The binder studied here, an antibody Fv, covers a loop-rich surface on a quercetin dioxygenase-like cupin family protein from Granulicella. The patch takes in a strand and turn near the N-terminus, a loop rich in histidine and proline, and a short helix leading into the C-terminal tail. All structures and binding outcomes below come from computer prediction rather than measurement.

Target sequence: MSSSTAHHTSWAELPVEQLDSLLTRQFVTGSQVMLARLELKKGSTGPRHVHPNEQISYLAVGAMRFSIGEEGSAEERIVRAGDVLVIPGNLPHTAEAIEDTVIFDIFAPPRTEWLGRNNG

Starting Fv: VH: QVQLVESGGGLVKPGGSLRLSCAASGFTFRLYYMTWIRQAPGQGLEWVSYISARGEQTYYADSVKGRFTISRDNAKNSLFLQMNSLRVEDTAVYYCARGYDIPMFDVWGQGTTVTVSS VL: DIQMTQSPSSLSASVGDRVTITCRASQSIYDNVNWYQQKPGKAPKLLIYAASYLKSGVPSRFSGSGSGTDFTLTISSLQPEDFATYYCQQGYDYTPITFGQGTRLEIK

Backbone model:
């Protein structure tokens, strides 16, 4: 019999990581792609992000201001509920929640450094 | 001209204290994780401590936990390391370095020397 | 703790040589390895992140490869400015972040 088995779960069952006072993260991963769900309170500004993984962000609730590219030449975009943003791998970016926000990030390949972290 | 400059190193007796500072310029300091990494004379690199961009999450090597405190002042573009209960094995050059949401360190200061000797 | 073991601890080579330095992690860390160069009296400089991605401004003679536990840094044609100590560093586990012991590359 094949070892190829679907894995079924829900956001309610997945661990919630409190990354800081304004930001929570949950994720589920396959071998080739990762899906993350982030909740941000208004004013949450993530760190500068640089990773080789391609990122597709779907904003489900709220709005975020993205800064995309190297400092000094970065492009700003307001991303609102219903919008989708594709960020190529290795393109530096950061984002600020300008409203209370729920955003889904897809990464390919998976963010494997998240698998090693101790969530405490 | 992205730059990190450490200061506050010096000679101190075992059991003493020192406070290291790292001044940042040329980038938006509040958006970056920051780290302290040390190198004992003739030895390799040893990670000491790491702090999140907003300063709410801090991490320490076991060898310094409880004795060292990392902090930052984003309004002054400054990173700090308070070192208490110093030991001879804390003798090293201390570097501050800039990090991201992945732990890679792309900008380093030139280091400040801490010598713990009786 | 994830230990990073580099080999060799030192080597001598001539300008123009191809040089390979290896780093082994004590457990799988996928591609979460960075490589640094340090010259005497200077701070380290990032060369490669995520095992194989060259930092902007680093010469193309540097390359990285590997995944899981075994990683390599290769210098395809050694230049005089490449004589330095090289460190690998795992970025998989934040507590603690760990470096290899270093590889000193010397002129023959």
């Amino acid at each position: 019999m094949s070892s190829s088995t679907a894995h079924h779960t829900s956001w309610a069952e997945l661990p919630v990581e409190q990354l800081d006072s304004l930001l929570t993260r949950q994720f589920v991963t396959g071998s080739q792609v990762m899906l993350a769900r982030l909740e941000l309170k208004k004013g949450s500004t993530g760190p500068r992000h640089v990773h080789p993984n391609e990122q597709i962000s779907y904003l489900a609730v709220g709005a975020m201001r993205f800064s995309i590219g190297e400092e000094g030449s970065a492009e700003e975009r307001i991303v609102r509920a219903g919008d989708v943003l594709v960020i190529p791998g290795n393109l530096p970016h950061t984002a600020e929640a300008i409203e209370d926000t729920v955003i889904f990030d897809i990464f390919a390949p998976p963010r494997t450094e998240w698998l090693g972290r101790n969530n405490g | 001209q992205v730059q990190l400059v450490e200061s506050g190193g010096g000679l101190v007796k075992p059991g003493g204290s020192l406070r290291l500072s790292c001044a940042a310029s040329g980038f938006t300091f509040r958006l970056y994780y920051m780290t302290w990494i040390r190198q004992a004379p003739g030895q390799g690199l040893e990670w000491v401590s790491y702090i999140s961009a907003r300063g709410e999450q801090t991490y320490y090597a076991d060898s310094v936990k409880g004795r060292f405190t990392i902090s930052r002042d984003n309004a002054k573009n400054s990173l700090f390391l308070q070192m208490n209960s110093l030991r001879v094995e804390d003798t090293a050059v201390y570097y501050c370095a800039r990090g991201y949401d992945i732990p890679m360190f792309d900008v380093w200061g030139q280091g400040t020397t801490v010598t713990v000797s009786s | 703790d994830i230990q990073m073991t580099q080999s060799p601890s030192s080597l001598s080579a001539s300008v123009g040589d191809r040089v390979t330095i290896t780093c082994r992690a004590s457990q799988s860390i996928y591609d979460n390895v960075n490589w640094y160069q340090q010259k005497p009296g200077k701070a380290p400089k990032l060369l490669i992140y995520a095992a194989s991605y060259l930092k902007s401004g680093v010469p193309s003679r540097f390359s990285g490869s590997g995944s899981g536990t075994d990683f390599t840094l290769t210098i395809s044609s050694l230049q005089p400015e490449d004589f330095a100590t090289y460190y690998c560093q795992q970025g998989y586990d934040y507590t603690p972040i760990t470096f290899g012991q270093g590889t000193r590359l010397e002129i023959k």

Numbering runs sequentially along each chain. Binder residues carry VH or VL, and all others belong to the target. Each variant is compared with the parent sequence, the best design so far.

What is the verdict on VH p.Tyr100Arg with VH p.Met104Gly: tighter, looser or the same? VH Tyr100 rests against Arg48 and Val50, and VH Met104 also touches Val50.

Result: Far looser, by prediction. The model finds no convincing way to dock the variant. Arginine may be repelled by Arg48, while glycine leaves no side chain to cover Val50; either could be responsible.

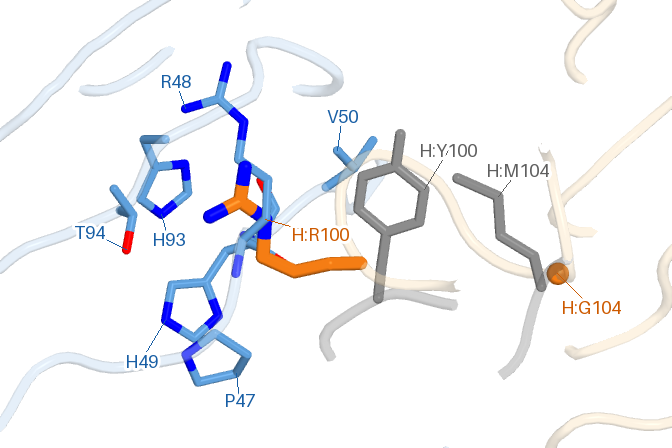
VH p.Tyr100Arg and VH p.Met104Gly laid onto the parent's pose near Arg48, His49 and Val50, with old side chains gray, new ones orange and target residues blue. Dashes in these pictures mark polar contacts in a single prediction; the text counts only contacts that most of the models share.

What verdict describes the effect of VH p.Phe27Tyr with VL p.Tyr30Trp? VH Phe27 grazes Glu71, and VL Tyr30 lies against Thr112 and Leu115 in the helix.

Result: Decline, the model predicts. Both new rings keep the same partners, so the contacts do not explain the loss.

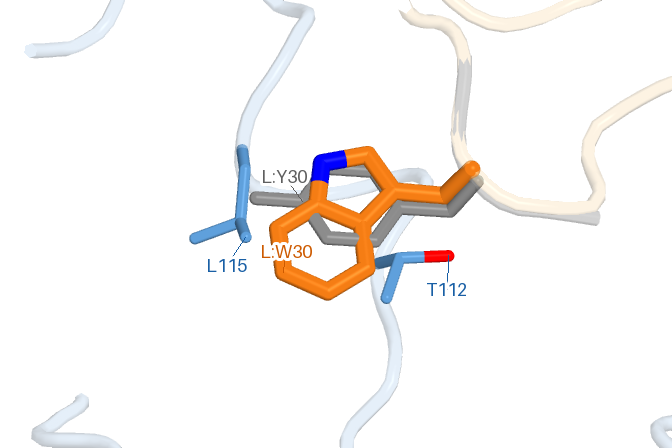
VL p.Tyr30Trp beside Thr112 and Leu115.

Would VH p.Thr28Arg make a stronger or a weaker candidate? VH Thr28 hydrogen-bonds to Glu71 through both backbone and side chain.

Result: Weaker, as modelled. The arginine keeps the backbone bond, forms salt bridges with Glu71 and Glu76, and hydrogen-bonds to Ser67, but it also approaches Arg48. That repulsion, plus the cost of pinning down a flexible side chain, may outweigh the gains.

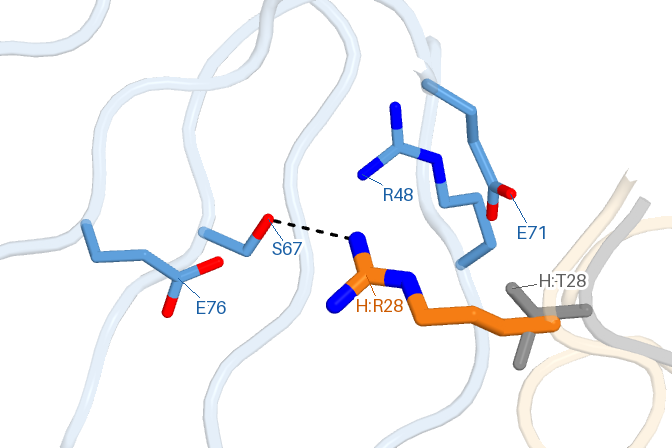
VH p.Thr28Arg among Arg48, Ser67, Glu71 and Glu76.

Is binding tighter, looser or the same with VH p.Tyr100Thr? This edit alone replaces the ring lying against Arg48 and Val50.

Result: Tighter, by prediction. Threonine sits against His49, and VH Ile102 trades Glu113 for His51, though VH Tyr32 and VH Asp101 each lose a packing contact. A smaller side chain probably lets CDR-H3 settle better against the histidine loop. The edit joins the parent sequence.

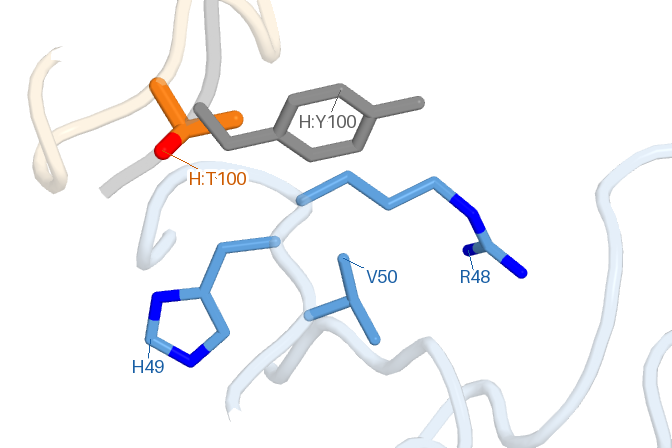
VH p.Tyr100Thr next to Arg48, His49 and Val50.

What follows from VL p.Tyr92Phe with VL p.Thr95Ser? VL Tyr92 covers Thr112, Leu115 and Gly116, while VL Thr95 has no lasting target contact.

Result: Improvement is predicted. Phenylalanine covers the same patch, suggesting the hydroxyl is dispensable, and the serine's backbone hydrogen-bonds to Arg117. VL Asp93 gains a salt bridge, a hydrogen bond and packing with Arg117, as VH Asp101 and VL Tyr94 give up contacts there. This rearrangement may explain the gain, though neither edit can be singled out. Both are kept.

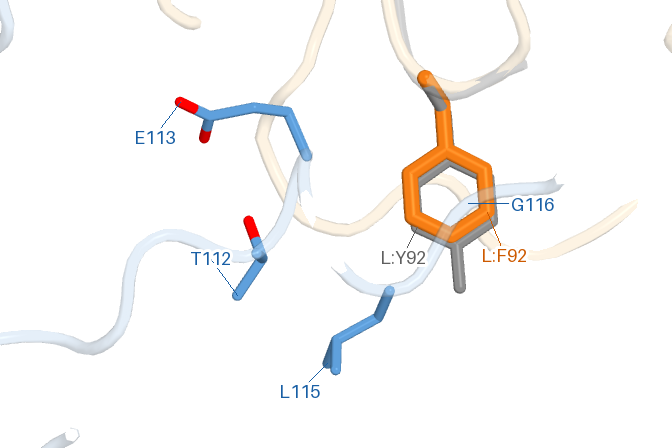
VL p.Tyr92Phe near Thr112, Leu115 and Gly116.

Is VL p.Ala50Met a stronger or a weaker prospect? The small VL Ala50 touches Pro52.

Result: Neither; it is modelled as about equivalent. Methionine still touches Pro52, and VL Asp31 gains a hydrogen bond to Thr112 while some CDR-L3 contacts with Arg117 disappear. The extra length seems tolerated without benefit, and alanine stays.

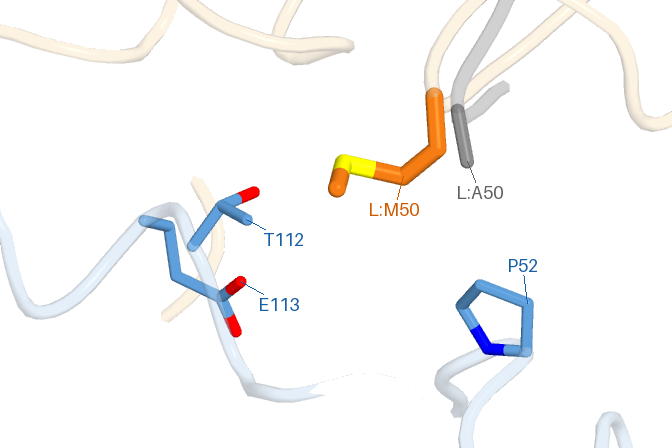
VL p.Ala50Met near Pro52, Thr112 and Glu113.

Tighter, looser or the same for VH p.Phe27Arg with VH p.Thr100Ala? VH Phe27 only brushes Glu71, and VH Thr100 sits against His49.

Result: Looser, the model predicts. Alanine still reaches His49, but the new arginine finds no stable partner. VH Thr28 loses its backbone bond to Glu71, which pairs with VH Arg98. Phenylalanine at this position commonly supports CDR-H1 from within, so its loss may unsettle the loop, though the alanine could also contribute.

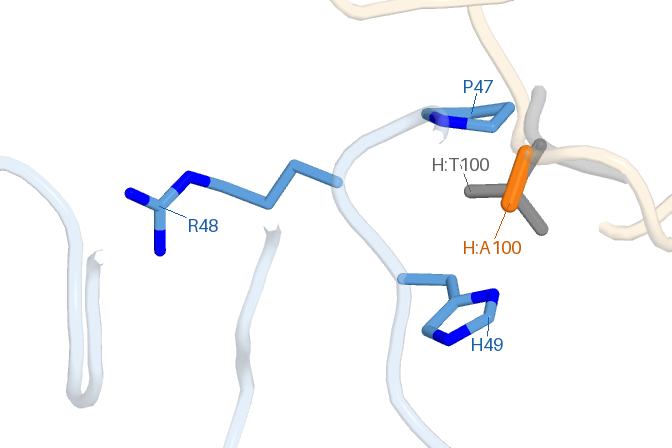
VH p.Thr100Ala beside Pro47, Arg48 and His49.

Which word sums up VH p.Phe27His with VL p.Tyr30Gln? VH Phe27 is at the fringe of Glu71, while VL Tyr30 covers Thr112 and Leu115.

Result: Decline, and a steep one by prediction. No reliable pose emerges. More polar side chains might weaken both CDR-H1 support and the cover over Leu115, but there are no contacts to check this against.

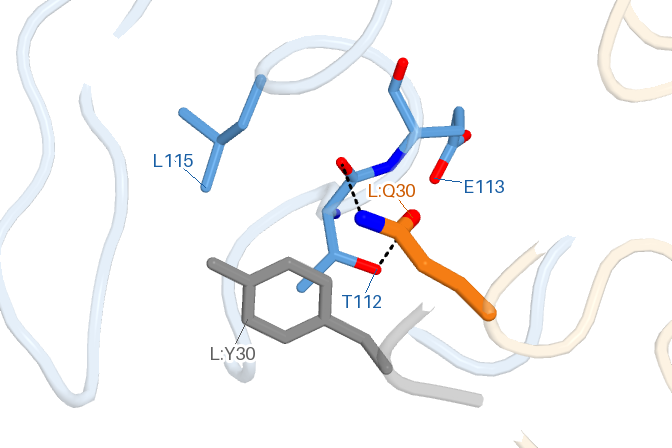
VL p.Tyr30Gln near Thr112, Glu113 and Leu115.

Would VL p.Asn32Leu with VL p.Tyr53Leu bind more strongly or more weakly? VL Asn32 hydrogen-bonds to Thr112 and touches Glu113; VL Tyr53 lies across Pro52 and Asn90.

Result: Much more weakly, as modelled. VL Leu32 touches the same residues but cannot make the hydrogen bond, and VL Leu53 reaches only Pro52. VL Tyr49 loses its bond to Asn90, and CDR-L3 loses bonds to Arg117. Leucine appears a poor match for these polar partners, at one site or both.

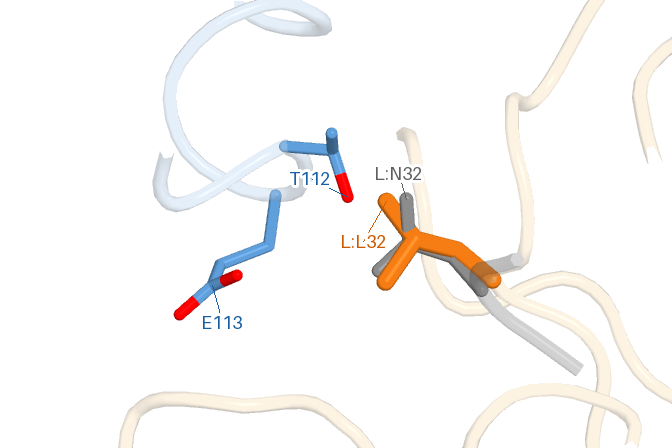
VL p.Asn32Leu against Thr112 and Glu113.

What is the call on VH p.Tyr32Phe with VL p.Asp93Trp: tighter, looser or the same? VH Tyr32 leans on Arg48, and VL Asp93 holds Arg117 by a salt bridge, packing and a hydrogen bond to its backbone.

Result: Far looser, by prediction. Phenylalanine still meets Arg48, but tryptophan makes no lasting contact, and VL Tyr94 loses its backbone bond to Arg117. Losing the charge pair is a plausible cause, although the missing tyrosine hydroxyl may matter too.

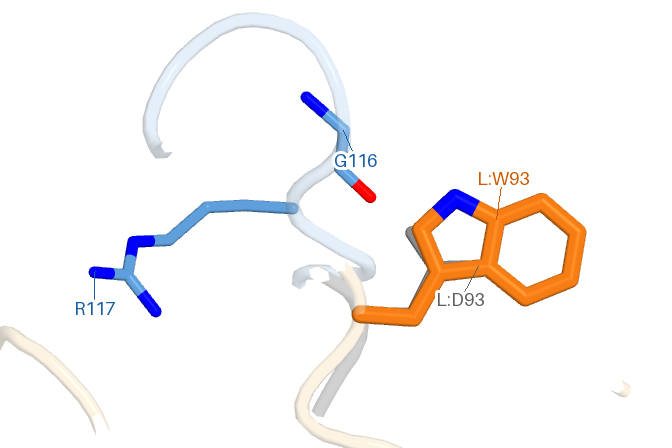
VL p.Asp93Trp near Gly116 and Arg117.

How does VH p.Phe27Tyr with VL p.Tyr30Gly fare? The old residues skim Glu71 and cover Thr112 and Leu115, respectively.

Result: Decline is the prediction. VH Tyr27 still skims Glu71, while glycine hardly reaches Thr112 and leaves Leu115 uncovered. VL Asp93 also lets go of Arg117. The lost ring may be costly, but VH p.Phe27Tyr also accompanied the earlier tryptophan variant and could contribute to both declines.

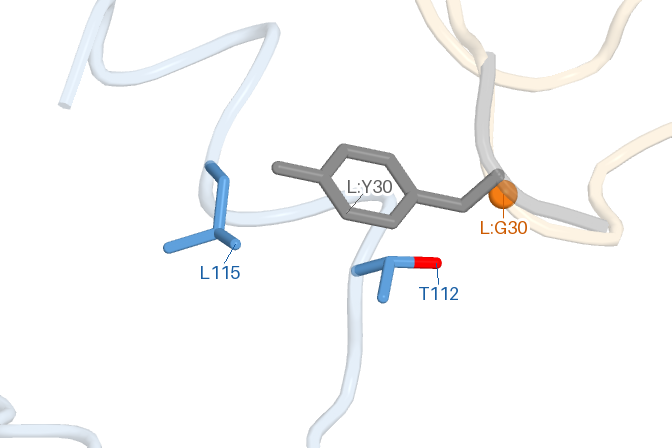
VL p.Tyr30Gly beside Thr112 and Leu115.

Would VH p.Thr100Tyr give a stronger or a weaker candidate? It restores the starting residue where threonine now touches His49.

Result: Weaker, the model says. The ring returns to Arg48 and Val50, while VH Met104 loses Val50 and VL Asp93 loses its bond to the Arg117 backbone. This supports the idea that tyrosine crowds the site.

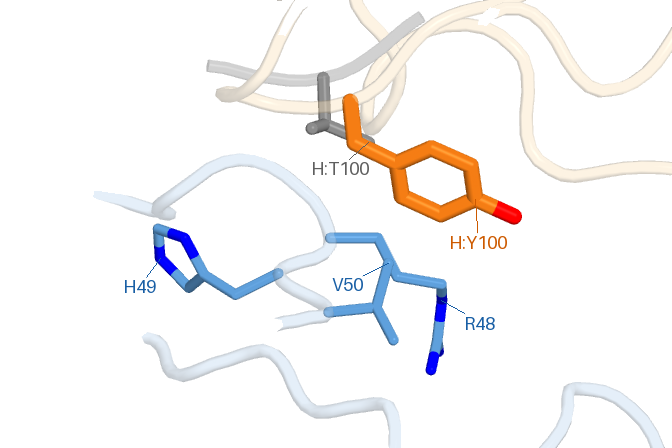
VH p.Thr100Tyr against Arg48, His49 and Val50.

Does VH p.Gln57Lys with VL p.Asp31Thr leave binding tighter, looser or the same? VH Gln57 hydrogen-bonds to the Leu19 backbone, and VL Asp31 just grazes Thr112.

Result: Tighter, by prediction. Lysine keeps the hydrogen bond and adds packing against Leu19, while threonine has no stable contact. Both edits make the binder less negative, which may suit the nearby Asp20 and Glu113, but their shares cannot be separated. Both enter the parent sequence.

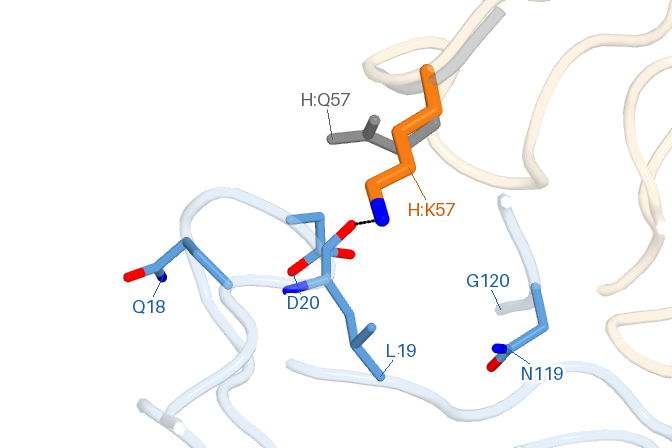
VH p.Gln57Lys near Gln18, Leu19 and Asp20.

What verdict fits VH p.Tyr32Phe with VL p.Tyr30Thr? The two tyrosines rest on Arg48 and on Thr112 and Leu115, respectively.

Result: Decline, predicted to be large. The binder shifts: phenylalanine moves to Pro47, VH Thr28 loses its bonds to Glu71, and VH Leu31 loses its backbone bond with Arg48. Threonine touches Leu115 and hydrogen-bonds to the Thr112 backbone. Either tyrosine may help hold the original pose.

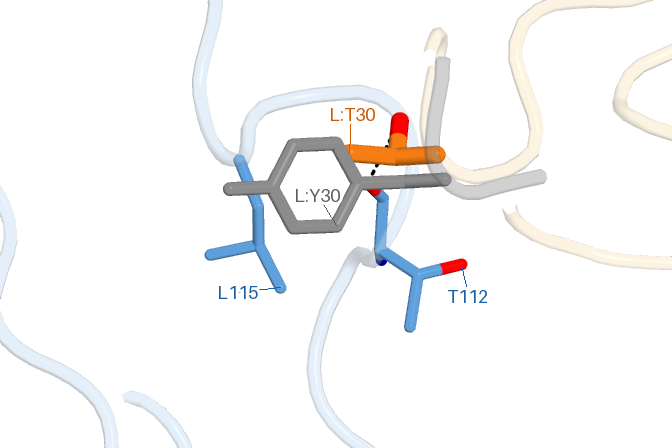
VL p.Tyr30Thr near Thr112 and Leu115, with the old binder laid onto the new pose.

The best design carries VH p.Gln57Lys and p.Tyr100Thr, plus VL p.Asp31Thr, p.Tyr92Phe and p.Thr95Ser. It is predicted to bind far better than the start, with a confidently modelled interface.

Final sequence: VH: QVQLVESGGGLVKPGGSLRLSCAASGFTFRLYYMTWIRQAPGQGLEWVSYISARGEKTYYADSVKGRFTISRDNAKNSLFLQMNSLRVEDTAVYYCARGTDIPMFDVWGQGTTVTVSS VL: DIQMTQSPSSLSASVGDRVTITCRASQSIYTNVNWYQQKPGKAPKLLIYAASYLKSGVPSRFSGSGSGTDFTLTISSLQPEDFATYYCQQGFDYSPITFGQGTRLEIK

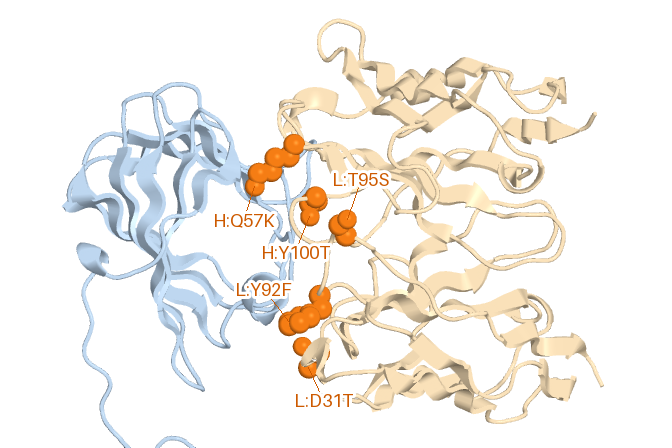
The final complex, with the target pale blue, the binder pale orange and the changed side chains as orange spheres.

So what does this target want? At the histidine loop, the predictions favor a compact threonine at VH 100 over tyrosine, beside VH Asp101, which pairs with His49 and Arg111. At Glu71 they favor the short hydrogen-bonding VH Thr28 over arginine. The best design covers the helix with aromatic rings at VL 30 and VL 92, meets Thr112 with the polar VL Asn32, and offers Arg117 the acidic VL Asp93. On the N-terminal side, VH Arg54 pairs with Asp20 and VH Lys57 reaches Leu19.

The predictions suggest avoiding new positive charge near Arg48 and nonpolar replacements for polar contacts. They also favor keeping VH Phe27, VH Tyr32, VH Met104, VL Tyr30 and VL Tyr53: every variant that changed one fared worse, though always alongside a second edit.